Antibody substitutions against a halobacterial output domain

The target was a Halobacterial output domain-containing protein from Halobacteriales, possibly just one domain of it.

Target sequence: MYEYELDDDEPPSEGIPMVVAAVEDCSLTEMTQLGKRIDPDALNRLLEEAPDDEMRVRFRYSGYGVSVTCDEVRVDEAPADFP

Starting Fv, with heavy chain (HC) and light chain (LC) each numbered sequentially: VH: DVQLQESGPSLVKPSQTLSLTCSVTGDSITRRDWSWIRKFPGNRLEYMGFVLSSGYAFYNPSLKSRISITRDTSKNQYYLDLNSVTTEDTATYYCANRPLEYWGQGTLVTVSA VL: DIVLTQSPATLSVTPGNSVSLSCRASQSVYRYLHWYQQKSHESPRLLIKYADKLASGIPSRFSGSGSGTDFTLSINSVETEDFGMYFCQQSGLTHSTFGGGTKLEIK

Structure prediction before any mutation:
């Protein structure tokens, strides 16, 4: 599991590709765009309006399990056994 | 009160490595992400790369074979190294945080024989 | 690379009038679009972040709008200190890129 703490005004959707690219040890240009997997604006709005620590969104992205709140992005190194 | 200041040579010869330092005060460099940006003659801006709070760095693909961004957390400084420079690397170099809210004053680096 | 096209390249305005500056992206950048001002001999200054959020310390005569590919920076009642270069920047999809800039000058 890899965790990245978000800054106060950093939108959760901006951090997700950065963390996954760091885990993959690849460039950001090699990443599938997050918007093809989940709507970034909808994700950000959902998390901004949720009570702290009570909303966590989980989804598969680029072959990893991703878990995100308004405060952090977590990436599981577990294999892609989400189907 | 975050402040950034670039330092390094103003003149570099072709084929050498351009090395710049950004000194940060008012915040710990381990708590934020930090960027290098340059402005070419003619007002074109280029985002060169950034280093995450974890120390992992991302680079502009056009520079990836030549660029390195590193940190020294004990000095609260981060660095730009750009290898094998040409006259096309002549620009004003800026350090900044990410999301580019705090900027250094910029330092002009001229690459000339 | 995501190309940001700013128009017009130069905009002449009489102080007191309002203006709008355009930034168009070659593909959707959602709301990851930011605006900067740069005056002669100064560093860039963040004006608007994430399409429409006013940065700290920026006068309310500045505002931003748009999403996806078409973005606008608006300046109500331009003041003499507003003349200079304006750049847009996209973040968060691939490596970040800047637009070519719009020069705002006195008419």
């Amino acid at each position: 599991m890899y965790e990245y703490e978000l800054d106060d005004d950093e939108p959760p959707s901006e951090g997700i590709p950065m963390v996954v690219a760091a885990v993959e040890d690849c460039s950001l240009t090699e990443m599938t765009q997050l918007g093809k997997r989940i709507d970034p604006d909808a994700l950000n709005r959902l998390l901004e309006e949720a009570p702290d620590d009570e909303m966590r969104v989980r989804f598969r992205y680029s072959g990893y399990g991703v878990s995100v709140t308004c405060d952090e992005v977590r990436v599981d190194e577990a294999p892609a056994d989400f189907p | 009160d975050v402040q950034l200041q670039e330092s390094g040579p103003s003149l570099v010869k072709p084929s050498q490595t351009l090395s710049l330092t950004c000194s940060v005060t008012g915040d710990s460099i381990t708590r934020r992400d930090w960027s290098w940006i340059r402005k070419f003659p003619g007002n074109r801006l280029e985002y060169m790369g950034f280093v995450l709070s974890s120390g992992y760095a991302f680079y502009n693909p056009s520079l990836k074979s030549r660029i390195s961004i590193t940190r020294d957390t004990s000095k609260n400084q981060y660095y730009l190294d750009l290898n094998s420079v040409t006259t096309e690397d002549t620009a004003t170099y800026y350090c900044a945080n990410r999301p580019l809210e705090y900027w250094g004053q910029g330092t002009l680096v001229t690459v000339s024989a | 690379d995501i190309v940001l096209t700013q128009s017009p390249a130069t905009l002449s305005v009489t102080p007191g009038n309002s203006v709008s500056l355009s930034c168009r992206a070659s593909q959707s950048v959602y709301r990851y679009l930011h605006w900067y001002q740069q005056k002669s001999h100064e560093s860039p200054r963040l004006l608007i972040k994430y399409a429409d959020k006013l940065a700290s310390g920026i006068p309310s005569r500045f505002s931003g709008s748009g999403s996806g590919t078409d973005f606008t920076l608006s300046i109500n009642s331009v003041e003499t200190e507003d003349f200079g270069m304006y750049f847009c920047q996209q973040s968060g999809l691939t490596h970040s890129t800047f637009g070519g800039g719009t020069k705002l000058e006195i008419k």

All structures and outcomes here were computed, and none was tested at the bench.

1. The first step combined HC Y56H and LC T94G. HC Tyr56 had rested on target Ala22 and hydrogen-bonded to Asp25, while LC Thr94 lay against target Thr29. Basically, the pair pushed predicted binding upward, and this became the running best. HC His56 packed against both of its predecessor's partners, LC Gly94 only grazed the target, and HC Arg98 gained a hydrogen bond to target Tyr4. Smaller side chains may have let the loops settle better.

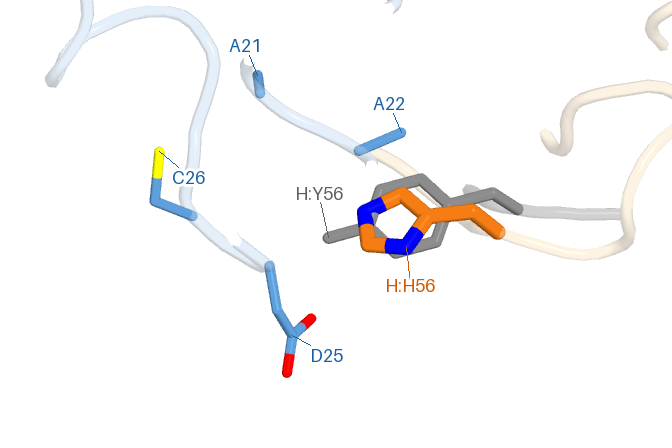
HC Y56H near target Ala22 and Asp25, with the old side chain gray, the new one orange and target residues blue. Dashes in these pictures mark polar contacts in a single prediction; the text goes by what most predictions agree on, which may be fewer bonds.

2. Next came HC L52Y with LC L93D, replacing leucines that touched target Met18 and Gln33, respectively. This binder was predicted to fall far short of the running best and was dropped. No reliable pose emerged, so the cause was uncertain, though adding a carboxylate opposite such an acidic target was one suspect.

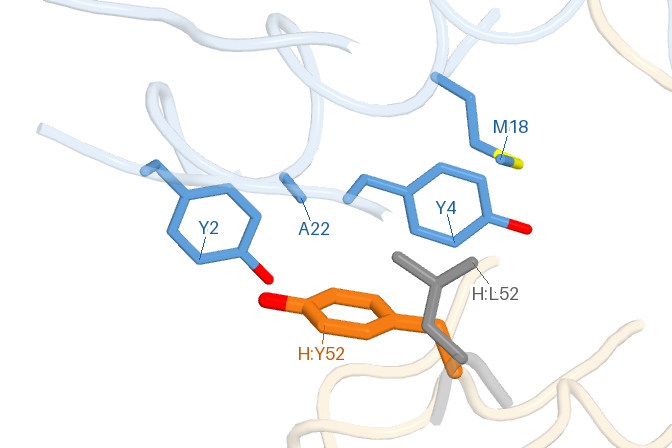
HC L52Y laid onto the earlier design's pose, near target Tyr4 and Met18.

3. This step made HC S54A/H56Y/F58Y and LC Y30D. HC Ser54 had hydrogen-bonded to target Tyr2, HC His56 touched Ala22 and Asp25, and HC Phe58 covered Met18, Ala21, Ala22 and Leu28. LC Tyr30 sat on target Pro40 and Asp41. Expected binding afterward was much weaker, and the set was discarded. The complex could not be placed with confidence. Plausibly, LC Asp30 was repelled by target Asp41, or the hydroxyl of HC Tyr58 suited its greasy patch poorly.

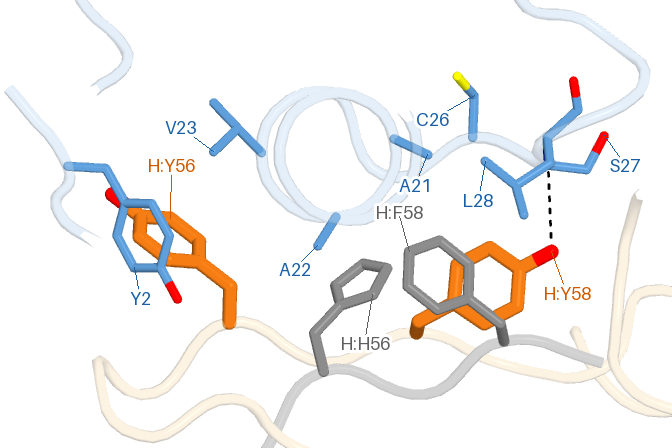
HC H56Y/F58Y near target Ala21, Ala22 and Leu28.

4. LC Y32W/S91N changed two neighbors of target Glu14. LC Tyr32 had packed against target Pro11, Ser13 and Glu14, hydrogen-bonding to Ser13 and the Glu14 backbone, while LC Ser91 hydrogen-bonded to Glu14. Following the change, the modelled complex was far less stable, so the running best stood. There was no trustworthy pose to inspect, but both replacements were larger and may have crowded this helix.

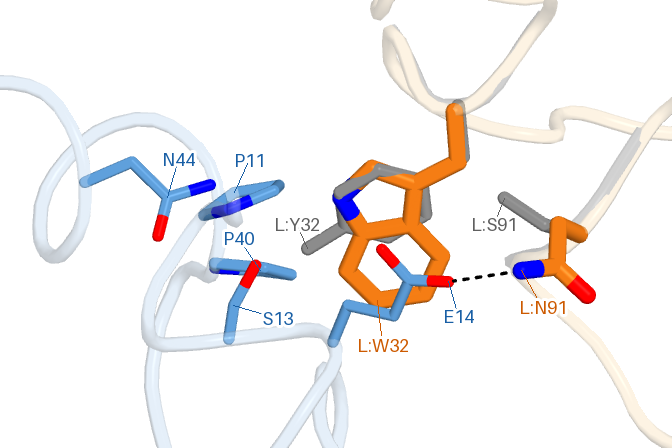
LC Y32W/S91N near target Pro11, Ser13 and Glu14.

5. HC P99Q was paired with LC L93V. HC Pro99 had no consistent target contact, and LC Leu93 leaned on target Gln33. The pair raised predicted binding and was carried forward. HC Gln99 formed a hydrogen bond to target Asp7, while LC Val93 only brushed Gln33. Putting a hydrogen-bond donor beside the acidic loop, where proline offered none, was the likelier source of the gain.

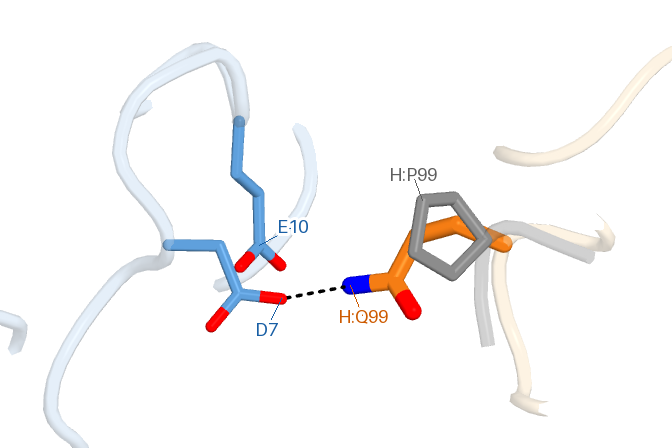
HC P99Q near target Asp7 and Glu10.

6. HC F58Y and LC Y30W/Y32F/Y50F swapped aromatics for aromatics. HC Phe58 had covered the patch around target Met18, and LC Tyr30 touched target Pro40. LC Tyr32 and Tyr50 both lay against target Pro11 and Glu14, hydrogen-bonding to Ser13 and Glu14, respectively. The variant was computed to underperform the running best badly and was rejected. It had no dependable pose. Removing both LC hydroxyls may have mattered, as may HC F58Y, shared with step 3.

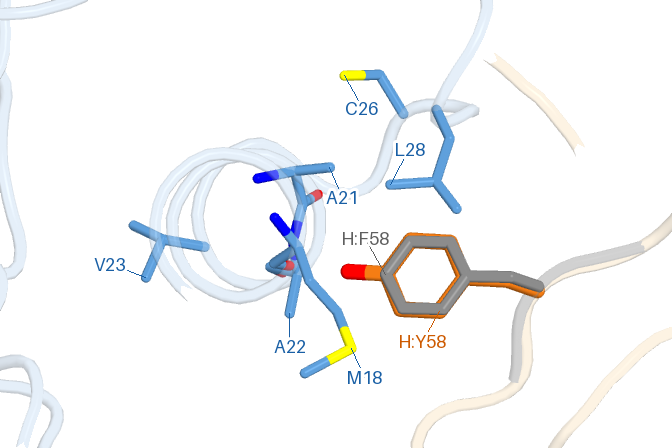
HC F58Y laid onto the earlier design's pose, near target Met18, Ala22 and Leu28.

7. Here the substitutions were HC L52A/H56L/Q99P and LC H95N. HC Leu52 had contacted target Met18, HC His56 touched Ala22, and HC Gln99 bonded to Asp7. LC His95 skimmed target Leu28 and Thr29. Predicted binding was much weaker, and nothing was kept. The binding geometry was unresolved, but alanine offered less to pack against target Met18, and proline could not supply the glutamine's hydrogen bond.

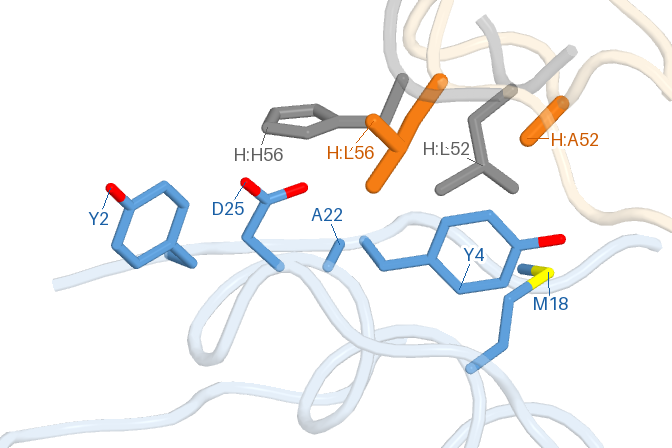
HC L52A/H56L near target Met18, Ala22 and Asp25.

8. HC R32G/D33I went in with LC K49M. HC Arg32 had lightly touched target Asp7, HC Asp33 packed against and hydrogen-bonded to target Tyr4, and LC Lys49 formed a salt bridge with target Asp9. The resulting complex was predicted to be far less stable and was set aside. No convincing pose was found. Stripping positive charge and polar groups from beside the acidic loop was a reasonable explanation.

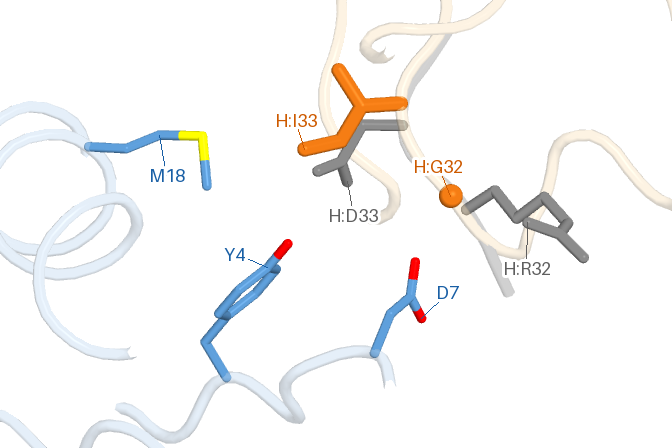
HC R32G/D33I near target Tyr4 and Asp7.

9. This step combined HC R98K with LC Y50N/S91H/V93S. HC Arg98 had hydrogen-bonded to target Tyr4, paired with Glu10 and packed on Met18. LC Tyr50 touched target Pro11 and, like LC Ser91, bonded to Glu14, while LC Val93 grazed Gln33. Basically, the set sent computed binding sharply downward and was abandoned. The pose was too uncertain to read. Lysine kept the charge but lacked arginine's broad hydrogen-bonding head, and both LC bonds to target Glu14 were also at risk.

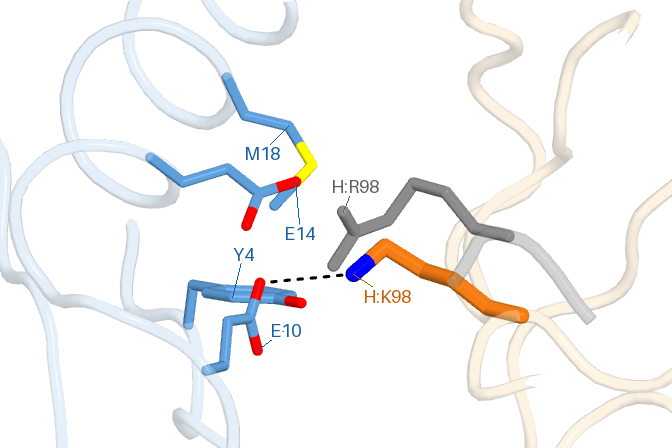
HC R98K near target Tyr4, Glu10, Glu14 and Met18.

10. HC D33N/S54T came with LC Y32L. HC Asp33 had bonded to target Tyr4, HC Ser54 had no lasting contact, and LC Tyr32 lay across target Pro11, Ser13 and Glu14, bonding to Ser13. This binder was predicted to outperform the running best and replaced it. HC Asn33 bonded to both target Tyr4 and Glu10, while HC Thr54 and LC Leu32 made only light contact. HC Arg32 and Arg98 gained salt bridges to target Asp7 and Glu14, respectively, although HC Gln99 lost its Asp7 bond. Turning an acid into an amide probably suited this negative surface. Evidently, LC position 32 did not need a ring.

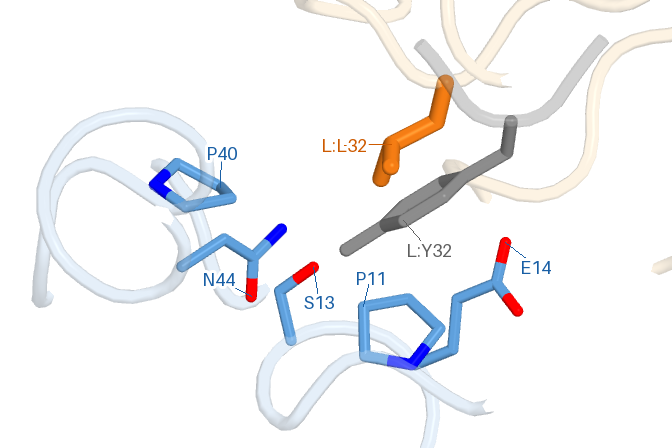
LC Y32L near target Ser13, Glu14 and Asn44.

11. LC Y30F/R31K/V93I were all conservative substitutions. LC Tyr30 had packed on target Gly35 and Pro40, LC Arg31 touched Asp41 and bonded to it through the backbone, and LC Val93 met Gln33. Expected binding was weaker, so the running best remained. The new residues made the same contacts as the old ones, which left the decline unexplained.

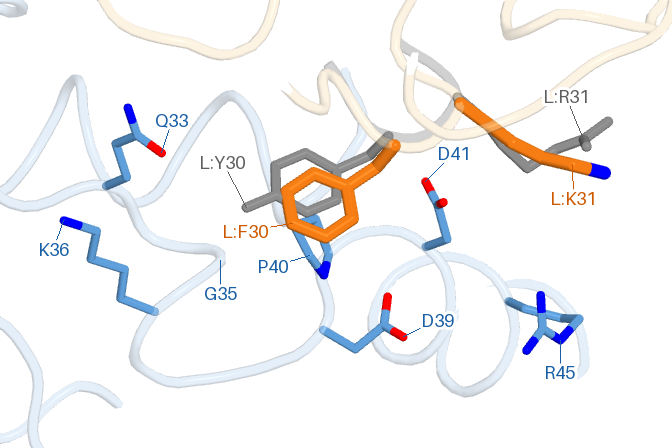
LC Y30F/R31K near target Gly35, Pro40 and Asp41.

12. HC Q99N was tried with LC H95Y. HC Gln99 had been skimming target Asp7, Asp9 and Glu10, and LC His95 rested on target Thr29. Following these substitutions, the modelled complex was much less stable, and the pair was dropped. HC Asn99 hydrogen-bonded to target Asp9 and LC Tyr95 covered target Leu28 and Thr29, but LC Tyr50 lost its hold on Glu14 and LC Gln27 its bond to Gln33. The shorter amide may have drawn the binder toward target Asp9 at the expense of contacts elsewhere.

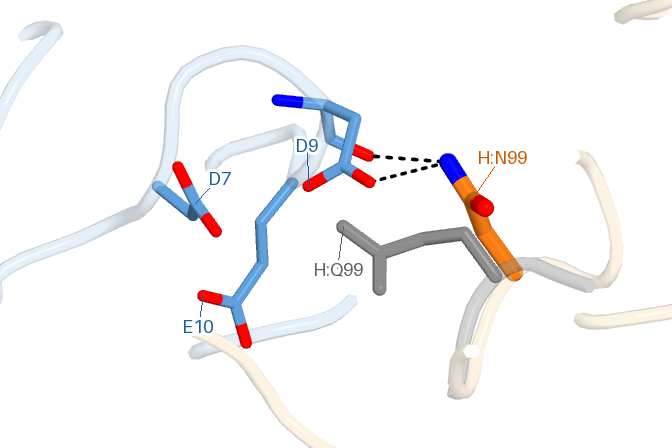
HC Q99N near target Asp7, Asp9 and Glu10.

13. HC L52I/E101Q were joined by LC G92D/H95Y. HC Leu52 had touched target Tyr4 and Met18, and HC Glu101 sat near the like-charged target Asp9. LC Gly92 had no regular contact, and LC His95 lay on target Thr29. Together they moved predicted binding upward, giving a new running best. HC Ile52 kept the Met18 contact, HC Gln101 packed on Asp9, and HC Arg32 switched its salt bridge from Asp7 to Asp9. LC Asp92 bonded to target Gln33, and LC Tyr95 spanned Leu28 and Thr29. Relieved repulsion was a plausible contributor, though no substitution was isolated. With LC H95Y present here too, HC Q99N looked the likelier problem in step 12.

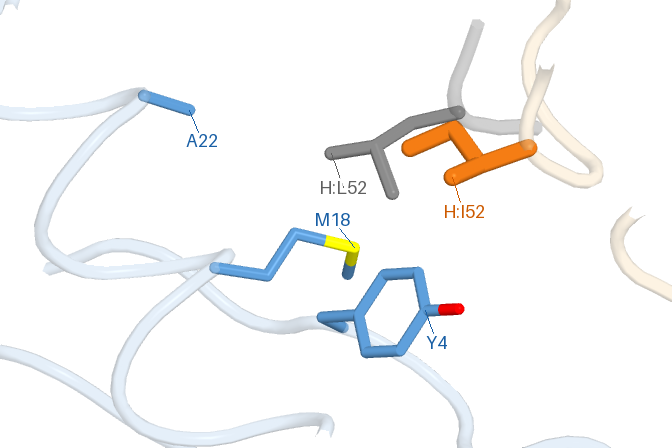
HC L52I near target Tyr4 and Met18.

14. HC F50L and LC Y30R each removed a ring. HC Phe50 had packed on target Met18 and Leu28, while LC Tyr30 covered target Gly35, Asp39 and Pro40 and bonded to the Gly35 backbone. The variant was predicted to trail the running best by a wide margin and was discarded. HC Leu50 hardly reached its partners, LC Arg30 kept only the Gly35 and Pro40 packing, and HC Arg98 lost its Glu14 salt bridge. Added positive charge apparently could not make up for poorer fit.

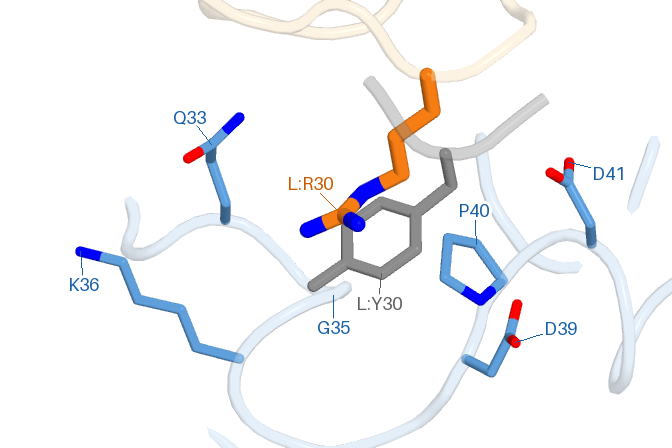
LC Y30R near target Gly35, Asp39 and Pro40.

15. HC R98Y was combined with LC V29Q. HC Arg98 had formed salt bridges with target Glu10 and Glu14 and bonded to the Glu14 backbone, whereas LC Val29 only brushed target Gln33. Computed binding was far weaker, and neither substitution was kept. HC Tyr98 merely grazed Glu14, and LC Gln29 stayed marginal. Losing the charge between those glutamates was the most likely cause.

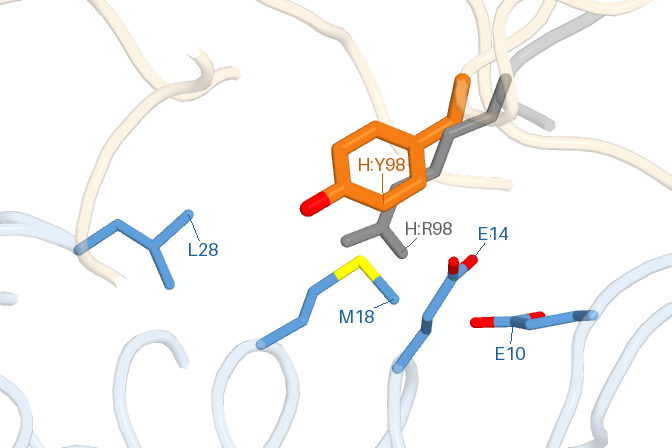
HC R98Y near target Glu10 and Glu14.

16. This step made HC R31F/F50Y and LC Y50R/D92I. HC Arg31 had grazed target Asp7, and HC Phe50 sat on Met18 and Leu28. LC Tyr50 lightly touched target Pro11, Asp41, Asn44 and Arg45, and LC Asp92 bonded to Gln33. The predicted complex was much less stable, so the set was rejected. LC Arg50 gained a salt bridge to target Glu48 and HC Tyr50 kept its packing, but HC Phe31 made no stable contact and LC Ile92 gave up the Gln33 bond. HC bonds to target Asp7 and the Glu14 backbone also disappeared, and these losses seemingly outweighed the gains.

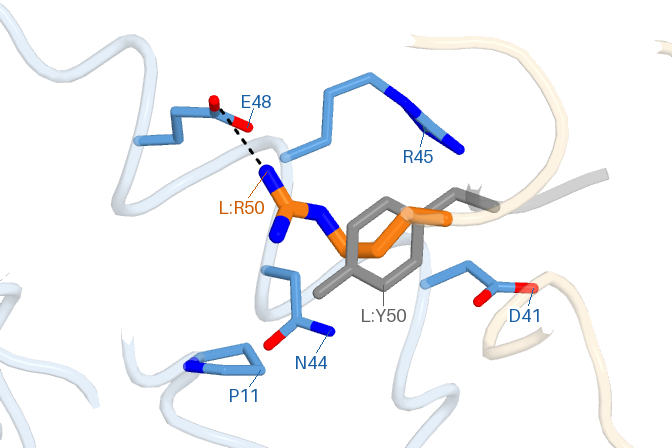
LC Y50R near target Arg45 and Glu48.

17. HC Q99I came with LC Y30Q/D52W. HC Gln99 had lain along target Asp9, Glu10 and Pro11 and bonded to Glu14. LC Tyr30 held target Gly35, Asp39 and Pro40, and LC Asp52 paired with target Arg45. Basically, these drove expected binding steeply downward and were dropped. HC Ile99 kept the packing without the hydrogen bond, LC Gln30 retained only Pro40, and LC Trp52 touched Arg45 with no charge to offer. Each lost a polar interaction, which probably added up.

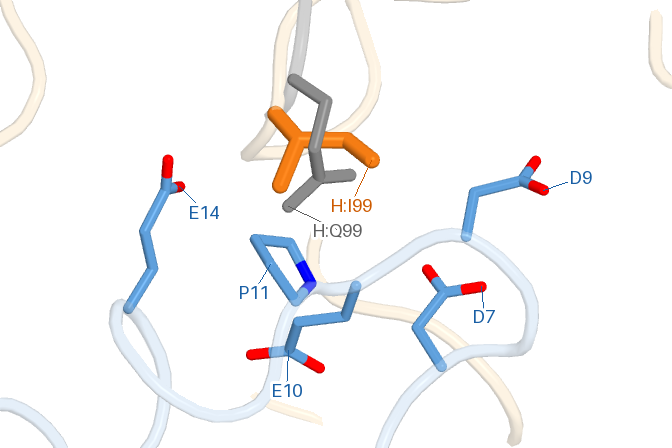
HC Q99I near target Asp9, Glu10, Pro11 and Glu14.

18. HC R31L/I52Y were combined with LC S28V/Y95D. HC Arg31 had skimmed target Asp7, and HC Ile52 touched Met18. LC Ser28 bonded through its backbone to target Gln33, and LC Tyr95 covered Leu28 and Thr29. This binder was predicted to underperform the running best and was not adopted. HC Leu31 and LC Val28 kept the old contacts, and HC Tyr52 reached target Tyr4 as well as Met18, suggesting that tyrosine alone did not explain step 2. LC Asp95 made little contact, and HC Arg98 lost its Glu14 salt bridge, either of which could have caused the decline.

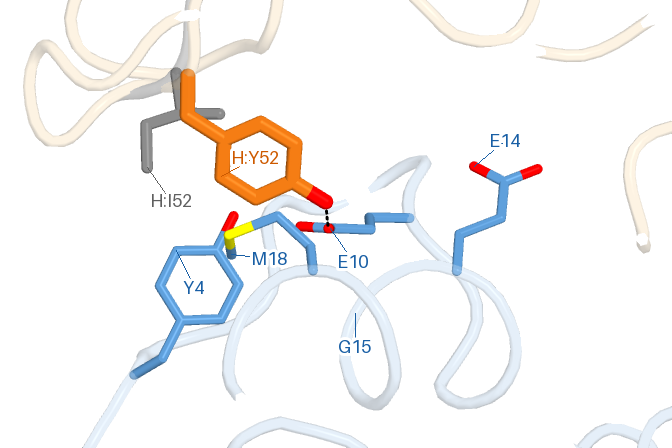
HC I52Y near target Tyr4 and Met18.

The best design overall came from step 13, carrying HC D33N/L52I/S54T/Y56H/P99Q/E101Q and LC Y32L/G92D/L93V/T94G/H95Y. It was predicted to bind far better than the start, with a confidently modelled interface.

Final sequence: VH: DVQLQESGPSLVKPSQTLSLTCSVTGDSITRRNWSWIRKFPGNRLEYMGFVISTGHAFYNPSLKSRISITRDTSKNQYYLDLNSVTTEDTATYYCANRQLQYWGQGTLVTVSA VL: DIVLTQSPATLSVTPGNSVSLSCRASQSVYRLLHWYQQKSHESPRLLIKYADKLASGIPSRFSGSGSGTDFTLSINSVETEDFGMYFCQQSDVGYSTFGGGTKLEIK

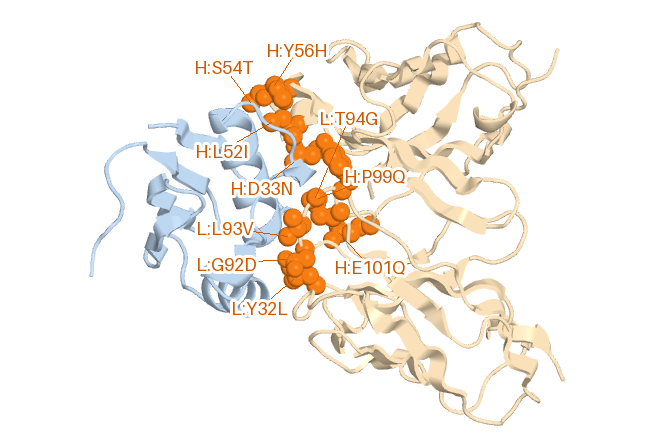
The whole final complex, with the target pale blue, the binder pale orange and side chains that differ from the start as orange spheres.

Against the target's acidic stretch of Asp7, Asp9, Glu10 and Glu14, the predictions favored arginines at HC 32 and 98, supported by neutral amides: HC Asn33, Gln99 and Gln101. On the hydrophobic patch at target Met18 and Leu28, they favored HC Phe50, Ile52 and Phe58, with LC Tyr95 extending to Thr29. LC Tyr30 and Leu32 covered the region around target Pro40, and every variant replacing LC Tyr30 fared worse. Acids suited spots with a matching partner, LC Asp52 at target Arg45 and LC Asp92 at Gln33, while LC Lys53 paired with Glu48.

The predictions argued against acids facing the acidic loop, replacing HC Arg98, shortening HC Gln99, enlarging LC Ser91, and trading polar contacts for hydrophobic bulk. Since every step changed several residues, these preferences were inferences from combinations.